Scientist: The target is a Cof subfamily hydrolase (haloacid dehalogenase superfamily, subfamily IIB) from Paenibacillaceae.

Target sequence: MQPQLIFFDFDDTLYSHKTQRVSSSTRDALIELQARGHTIVIATGRGPASMAFIQEQLAVPCDTMVFLNGQLIFRRRQKIFERFIALPSMDRMIEIARSCGIAYGGHYEYGEIVDHVNERVEKVWHDFGSKLPHVRDRFERSHPLYQAHLYITREEARHVQDFLDDYVINWSHDYLVNLISKEAGKSQAVRWLLQESGIPTDRSFAFGDGFNDVDMLLAVGHGVAMGNASDALKEVAELITGSADEDGIRQALTSYGLL

Starting nanobody, numbered sequentially along the chain: EVQLVESGGGLVQPGGSLTLSCAASGFSFPPPLQAWYRQAPGKKRELVAGVLFFAIIIYMDSVKGRFTISRDNAKNSVYLQMNSLRAEDTAVYYCAAELEEYMGTYIKYWGQGTLVTVSS

Here is the predicted structure of the unmutated complex.
């Protein structure tokens, strides 16, 4: 069999939150895939701070990892691709934040950042059960963002709807909207890696469970939904396999003759 | 309490148009999937069109080019513009939303449906 390129979502695809591990059968399957000359890529919404944890859980070297839903690719611990919020858009966001007297931030190179802490920032991160972001007073384009945050209400957001319409927006709290590039998604990383490798689409596979995996499954030749996947993902998958806890990874790989 | 309320169904002649709307309430945040399904008599319910995470839009093949789905995030509403209607589009149309309740657990909500009849 010719070399294949196989993308795996991590959470609830490889890593089971129910058992808090990647099963030994799944680990063995990944080892067998690499031994047969296939390339494995992790594609996750997690940030690069999770790289060491992911590598430990896999128990096999995974050279290429896609982070932040396709906005950042590492190979052998070096960045090989990144996509920031466009700098003019970041400038516009900062102008809006200053004119409205609200905080702004996002996900940057070292994690979460915010320009200042106010009552809204404190409430948001308290409700998330998380530590406050790194505080950097009046940061600007010297700290480019992969994803942006505005600590704004829906009422206030109506006044800047034209700006927000340029993004995929996600309200994660009453006081927080996330701004994500319309070009974002795991599929941008999939297409980039397929082009870089020269592997044709029909020799590519993707495994996932969540809403953020739909575009990835559509970008490969063979999309696989885990048994625990959302209905949205199952509707677009070529194959529905068992759950992460039902040996679904090995079942699907065997079904395709990859093992 | 989550509610999905469809409107806009009715009787229309072949080649005609209808706009379906779905008002969503009871969500704290817009769900990552909002979709239209339909069920014709004696058939299984099937996905017609969906708006997914990252603003991905999908259509079943038989409606591609004739139907357009759109979402108004400010009103928590989704619309289905149906043009060039055919007899085989006759069905009860359902609005649906799917979200992650907690760690890998998904829940789906359905409206009660609105009937579309395409007939001369």
């Amino acid at each position: 069999m010719q070399p294949q390129l196989i993308f795996f979502d991590f959470d609830d695809t490889l890593y089971s939150h129910k058992t808090q591990r990647v099963s030994s059968s799944t680990r063995d399957a990944l080892i067998e895939l690499q031994a047969r000359g296939h390339t494995i890529v992790i594609a996750t919404g997690r940030g690069p701070a999770s790289m060491a944890f992911i590598q430990e859980q896999l128990a096999v070297p995974c050279d290429t990892m896609v982070f932040l839903n396709g906005q950042l690719i590492f190979r052998r611990r070096q960045k090989i691709f990144e996509r920031f919020i466009a700098l003019p858009s970041m400038d516009r966001m900062i102008e809006i934040a200053r004119s409205c007297g609200i905080a702004y931030g996002g996900h940057y190179e070292y994690g979460e950042i915010v320009d200042h802490v106010n009552e809204r920032v404190e409430k948001v991160w308290h409700d998330f059960g998380s530590k406050l972001p790194h505080v950097r007073d009046r940061f600007e384009r010297s700290h480019p963002l992969y994803q942006a945050h505005l600590y704004i209400t829906r009422e206030e957001a109506r006044h800047v709807q034209d700006f927000l319409d340029d993004y995929v927006i996600n309200w994660s709290h009453d006081y927080l909207v996330n701004l994500i590039s319309k070009e974002a998604g795991k599929s941008q990383a999939v297409r980039w890696l397929l082009q870089e490798s020269g592997i044709p689409t029909d020799r590519s596979f993707a495994f996932g469970d969540g809403f953020n995996d739909v575009d990835m499954l559509l970008a490969v030749g063979h999309g696989v939904a885990m048994g625990n996947a959302s209905d949205a993902l199952k509707e677009v998958a070529e194959l529905i396999t068992g759950s992460a806890d039902e040996d679904g990874i090995r079942q699907a790989l065997t079904s395709y003759g990859l093992l | 309490e989550v509610q999905l309320v469809e409107s806009g169904g009715g009787l229309v002649q072949p080649g005609g148009s209808l706009t379906l709307s779905c008002a969503a309430s009871g969500f704290s945040f817009p769900p990552p999937l909002q979709a239209w399904y339909r069920q014709a008599p004696g058939k299984k319910r099937e996905l017609v069109a969906g708006v997914l995470f990252f603003a991905i839009i999908i259509y079943m093949d038989s409606v591609k080019g004739r139907f357009t789905i759109s979402r108004d995030n400010a009103k928590n509403s989704v619309y289905l513009q149906m043009n060039s209607l055919r007899a085989e589009d006759t069905a009860v149309y359902y609005c649906a939303a799917e979200l992650e309740e907690y760690m890998g657990t998904y829940i789906k909500y359905w409206g009660q449906g609105t009937l579309v009849t395409v007939s001369s």

All structures and outcomes here are computed rather than measured, with each effect drawn from a comparison of predicted interfaces.

How does S28T+E100Q alter the way the binder recognises the target?

Colleague: Predicted recognition improves, and this variant becomes the working design. In CDR1, S28 has no steady contact, whereas threonine, with its extra methyl group, rests against target W171. In CDR3, position 100 only grazes target F211 either way, though losing a negative charge may help near an acidic surface. Binder Y37 gains a hydrogen bond to target E235, while binder F29 largely leaves target residues 171 to 173. Either mutation could be responsible.

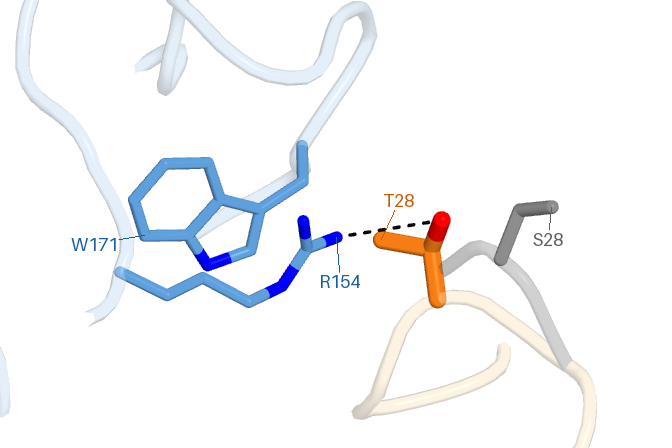
S28T beside target R154 and W171, with the old side chain gray, the new one orange and target residues blue. The close-ups each come from a single predicted structure, whose polar contacts are dashed; the text counts only contacts that most of the models share.

Scientist: Does F29M+P32V+L33W+E98S make the binder stick better?

Colleague: No, predicted binding is far worse, and the binder sits differently. Its E98, in CDR3, lies against target F211, S230 and D231 and hydrogen bonds to the backbone of D231 and A232. The shorter serine keeps only the F211 contact. In CDR1, V32 loosens from target F211, W33 reaches it, and M29 moves to target H107. Losing the backbone bonds is a plausible cause, but four residues change together.

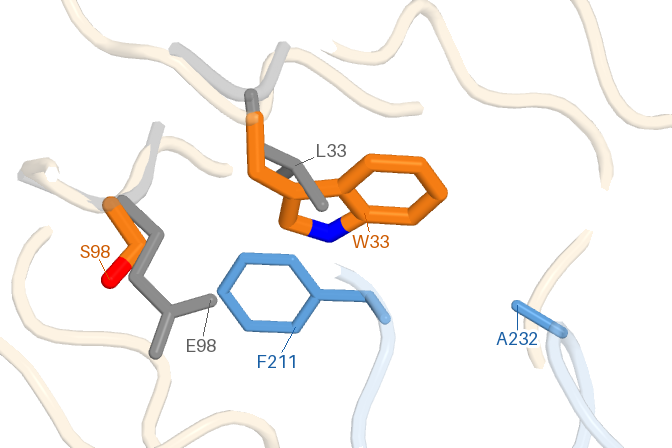
E98S and L33W near target F211 and A232, with the old binder laid onto the new pose.

Scientist: Does the binder bind better with P32Y+F54N?

Colleague: No, it is predicted to be far worse, with no reliable placement on the target. In the working design, P32 sits against target F211, and F54 in CDR2 touches target N69, I180, A184, G185, N212 and D215. Replacing proline may loosen CDR1, and asparagine offers much less nonpolar surface than phenylalanine, but there are no trustworthy new contacts to check.

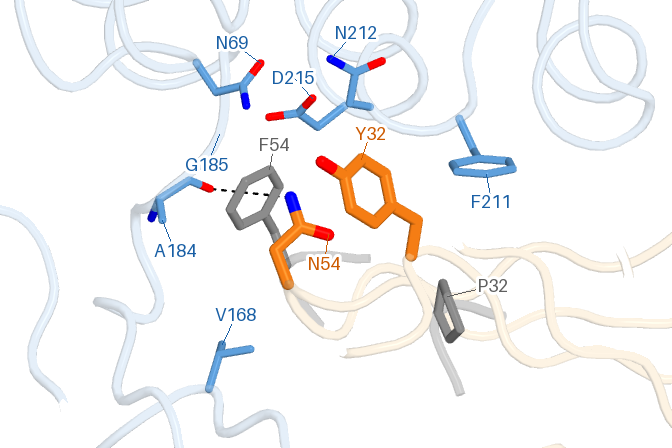
F54N and P32Y with target residues including N69, F211, N212 and D215.

Scientist: What does T28I+L52M do to recognition?

Colleague: Modelled recognition worsens. Binder residue 28 trades its contact with target W171 for a hydrogen bond from its backbone to target R154. In CDR2, M52 touches target V214 and A232 just as leucine does. CDR3 loses two contacts, M103 with target H17 and Y106 with target G210. Those losses may matter, though the contacts single out neither mutation.

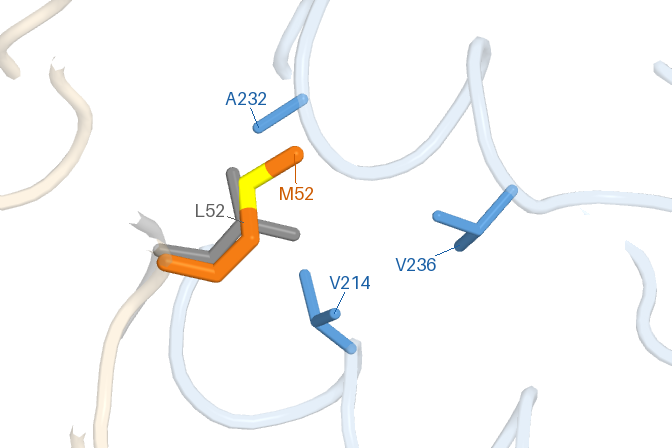
L52M beside target V214, A232 and V236.

Scientist: In your view, does E98K+M103Y make the binder stick better?

Colleague: No, expected binding is far worse, and no dependable complex emerges. Binder E98 lies close to the like charge of target D231, so lysine might look attractive. However, lysine cannot accept hydrogen bonds from the target backbone as glutamate can, which may outweigh any charge benefit. M103Y also puts a rigid ring where methionine meets target H17, and could share the blame.

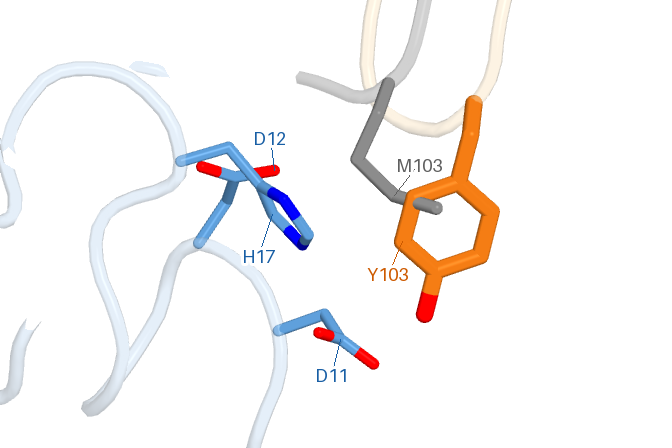
M103Y near target D11, D12 and H17, with the variant laid onto the earlier design's pose.

Scientist: Is binding better with F29L+Q100W?

Colleague: No, it is predicted to be far worse, leaving the binder's position uncertain. Its F29 only brushes target W171, and its Q100 only brushes target F211, so the old contacts do not explain so large a drop. Tryptophan may be too bulky for that part of CDR3.

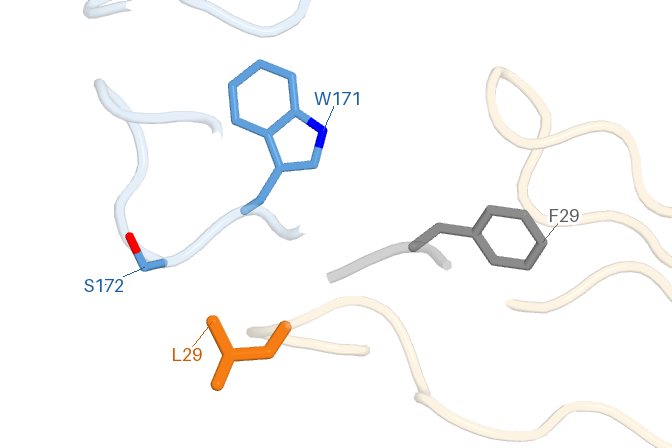
F29L near target W171 and S172, with the variant laid onto the earlier design's pose.

Scientist: How does F29M+F54L+A55E+Y106D alter recognition?

Colleague: Predicted recognition worsens sharply, with no credible bound arrangement. In the working design, Y106 of CDR3 hydrogen bonds to target D209 and lies against G210, F211, A229 and S230. Aspartate removes the ring and would bring a negative charge toward D209, a likely penalty. The variant also shrinks the well-contacted F54, adds an acid at the previously unengaged position 55 and changes the lightly engaged F29, so the cause stays open.

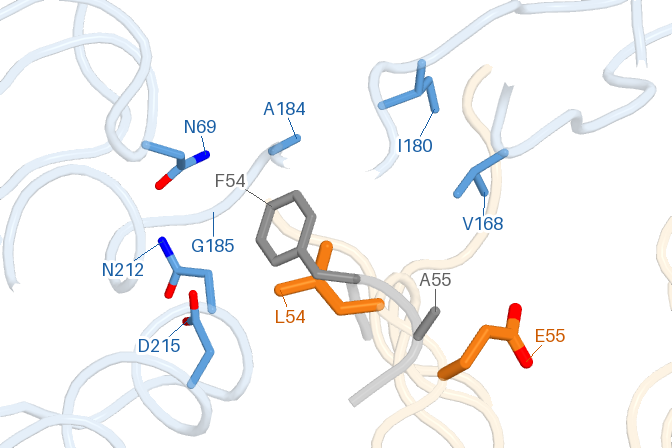
F54L and A55E with target residues including N69, I180, N212 and D215.

Scientist: Would L33W+F53N+I56L+Y102R make the binder stick better?

Colleague: Yes, predicted binding improves, and all four mutations join the working design. In CDR1, L33 touches only target A232, while the larger tryptophan spans A232 and F211. In CDR2, L56 keeps isoleucine's contact with target D215 and adds V214. Fuller coverage of this nonpolar patch may explain the gain, even though F53N gives up target F211 and N212 and only grazes V168. Binder position 102 has no steady contact before or after. Elsewhere, binder L52 reaches target F211, and binder F54 leaves target I180 and A184. No single mutation can take the credit.

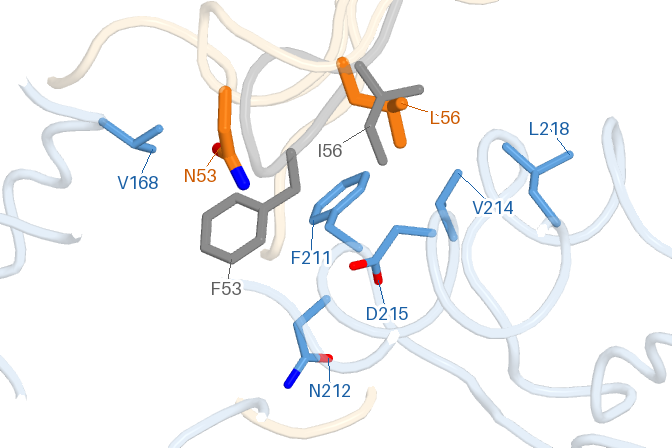
I56L and F53N with target residues including V168, F211, V214 and D215.

Scientist: Does that design bind better with F29S+W33Y+F54N+Y106W?

Colleague: No, it is predicted to be about the same, so the working design stays. Binder Y33 still covers target F211 and A232. Binder W106 loses tyrosine's hydrogen bond to target D209, but keeps F211, A229 and S230 and bonds to the backbone of N228. Binder S29 retains target W171 while losing H173 and D174, and binder N54 swaps contact with target I169 for a backbone hydrogen bond to K182. Keeping rings at 33 and 106 probably preserves the core.

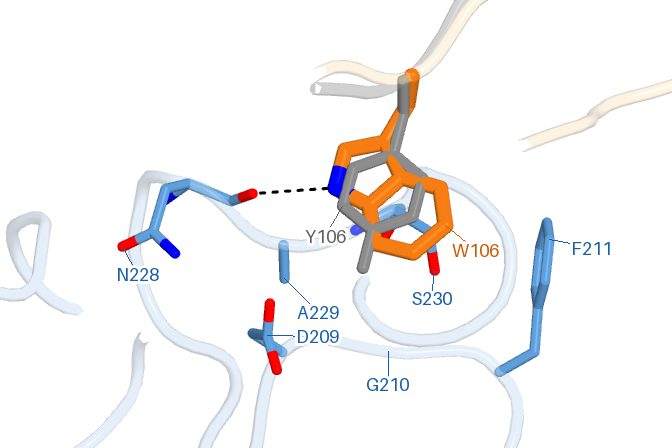
Y106W beside target D209, G210, F211, N228, A229 and S230.

Scientist: How does recognition change with P32L+I58M?

Colleague: It worsens in the prediction. Binder L32 still meets target F211, while residue 58 in CDR2 moves from target V236 to V214. The contacts offer no clear explanation. Proline's rigidity or isoleucine's fit against the helix carrying V236 may be what is missed.

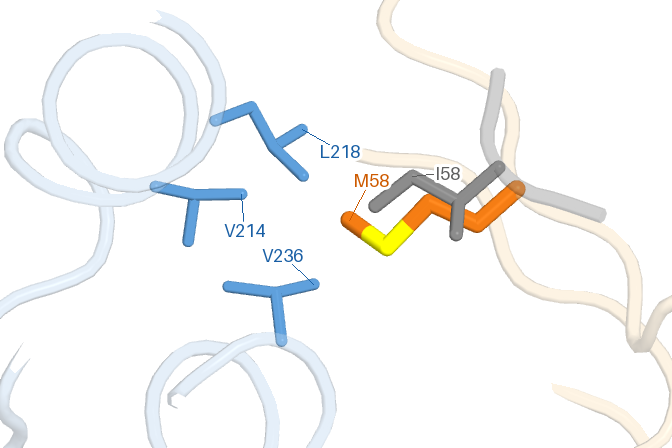
I58M beside target V214, L218 and V236.

Scientist: Does P32G+L52K+F54N+K108S help the binder stick?

Colleague: No, computed binding is far worse, and the binder shifts. Its K52 forms a salt bridge with target D215 and a hydrogen bond to the backbone of N212, but loses leucine's contact with V214. Binder G32 hardly reaches target F211, and binder N54 has no steady partner. In CDR3, K108S replaces a salt bridge to target D231 with a hydrogen bond. The new polar contacts apparently cannot repay these losses.

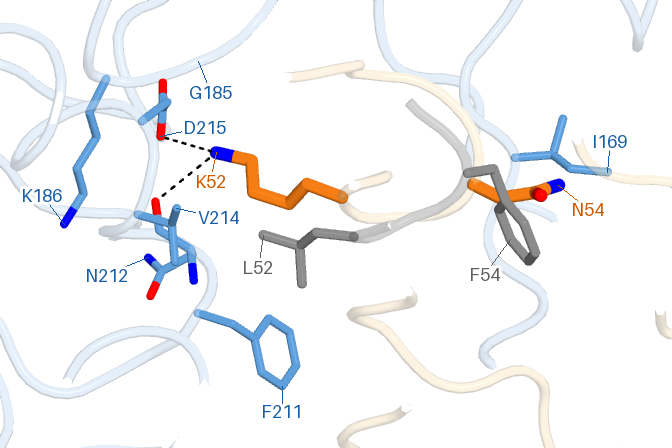
L52K and F54N with target residues including I169, F211, N212, V214 and D215.

Scientist: Does the binder bind better with P30S+P32D+F54D+Y106R?

Colleague: No, it is predicted to be worse. Binder R106 gains a salt bridge to target D209 but gives up tyrosine's contact with A229. Binder D32 sets a charge against the nonpolar ring of target F211, which is probably unfavorable, and binder D54 loses target I169. Position 30 only skims target R154 either way. Binder E98 also loses its bond to the backbone of target A232, so several costs may add up.

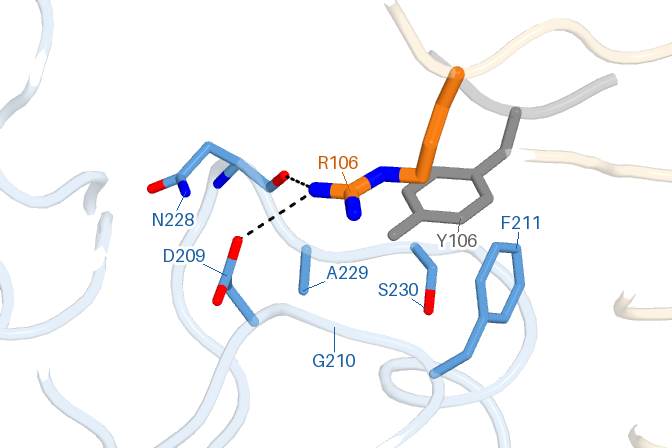
Y106R beside target D209, G210, F211, N228, A229 and S230.

Scientist: How does F29M+W33Y+L52F+E98M affect recognition?

Colleague: Modelled recognition is far worse, and the binder cannot be placed reliably. Methionine cannot reproduce the hydrogen bonds from binder E98 to the backbone of target D231 and A232. L52F may crowd target F211 and V214, and F29M removes a ring from target W171, H173 and D174. W33Y is a weaker suspect, having appeared in a variant that held level.

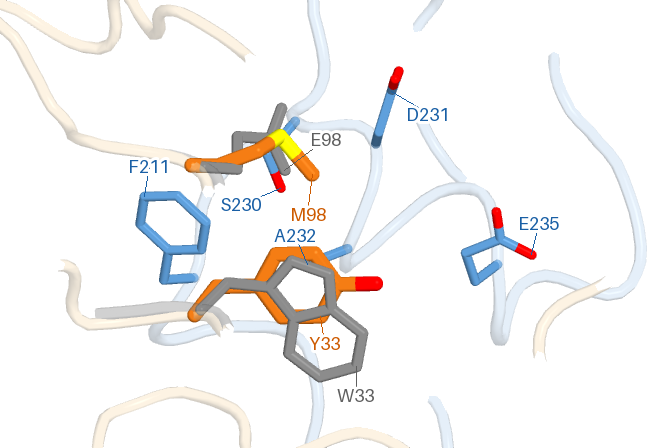
E98M and W33Y near target F211, D231 and A232, with the variant laid onto the earlier design's pose.

Scientist: Does T28E+E98H make the binder stick better?

Colleague: No, predicted binding is far worse, with no convincing complex. Binder T28 now only grazes target R154, so E98H is the likelier cause. Histidine can form hydrogen bonds, but its ring probably cannot match the way a carboxylate meets the backbone of target D231 and A232. A cost from the new charge at 28 remains possible.

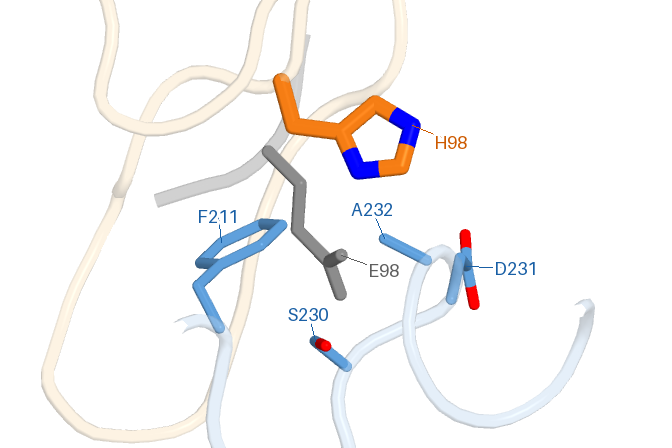
E98H beside target F211, S230, D231 and A232.

Scientist: Is binding better with P30Q+F54V?

Colleague: No, expected binding is about the same, and the working design is kept. Binder Q30, like proline, scarcely reaches target R154. Binder V54 loses phenylalanine's contact with target I169 and only brushes Y167 and K182, while binder L56 picks up target L218. Both mutated positions seem peripheral in this design.

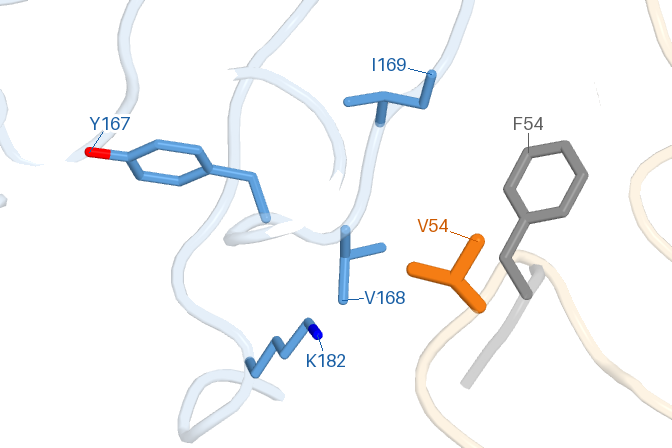
F54V beside target Y167, V168, I169 and K182.

Scientist: Which design is best overall?

Colleague: The one carrying S28T+L33W+F53N+I56L+E100Q+Y102R. It is predicted to bind far better than the start, with a confidently modelled interface.

Final sequence: EVQLVESGGGLVQPGGSLTLSCAASGFTFPPPWQAWYRQAPGKKRELVAGVLNFALIIYMDSVKGRFTISRDNAKNSVYLQMNSLRAEDTAVYYCAAELQERMGTYIKYWGQGTLVTVSS

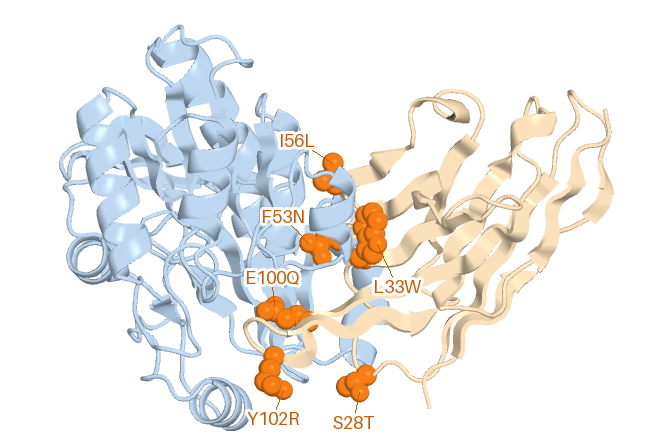
The whole final complex, with the target pale blue, the binder pale orange and side chains that differ from the start as orange spheres.

Scientist: What does this target want from a binder?

Colleague: The predictions favor nonpolar cover around target F211, V214 and A232, ringed by polar anchors. On the binder, that means proline at 32, aromatic rings at 33 and 106, and aliphatic side chains at 52, 56 and 58. The anchors are binder E98 on the backbone of target D231 and A232, binder K108 paired with target D231, and framework Y37 bonded to target E235. Binder positions 29, 30 and 54 look more forgiving in the final design.

The predictions disfavor replacing E98, despite its acidic neighbor, and every variant that changes P32 or L52 also falls behind. So do those with a charge at 52 or 106, even when a salt bridge forms. Since the mutations always come in groups, each of these preferences is an inference.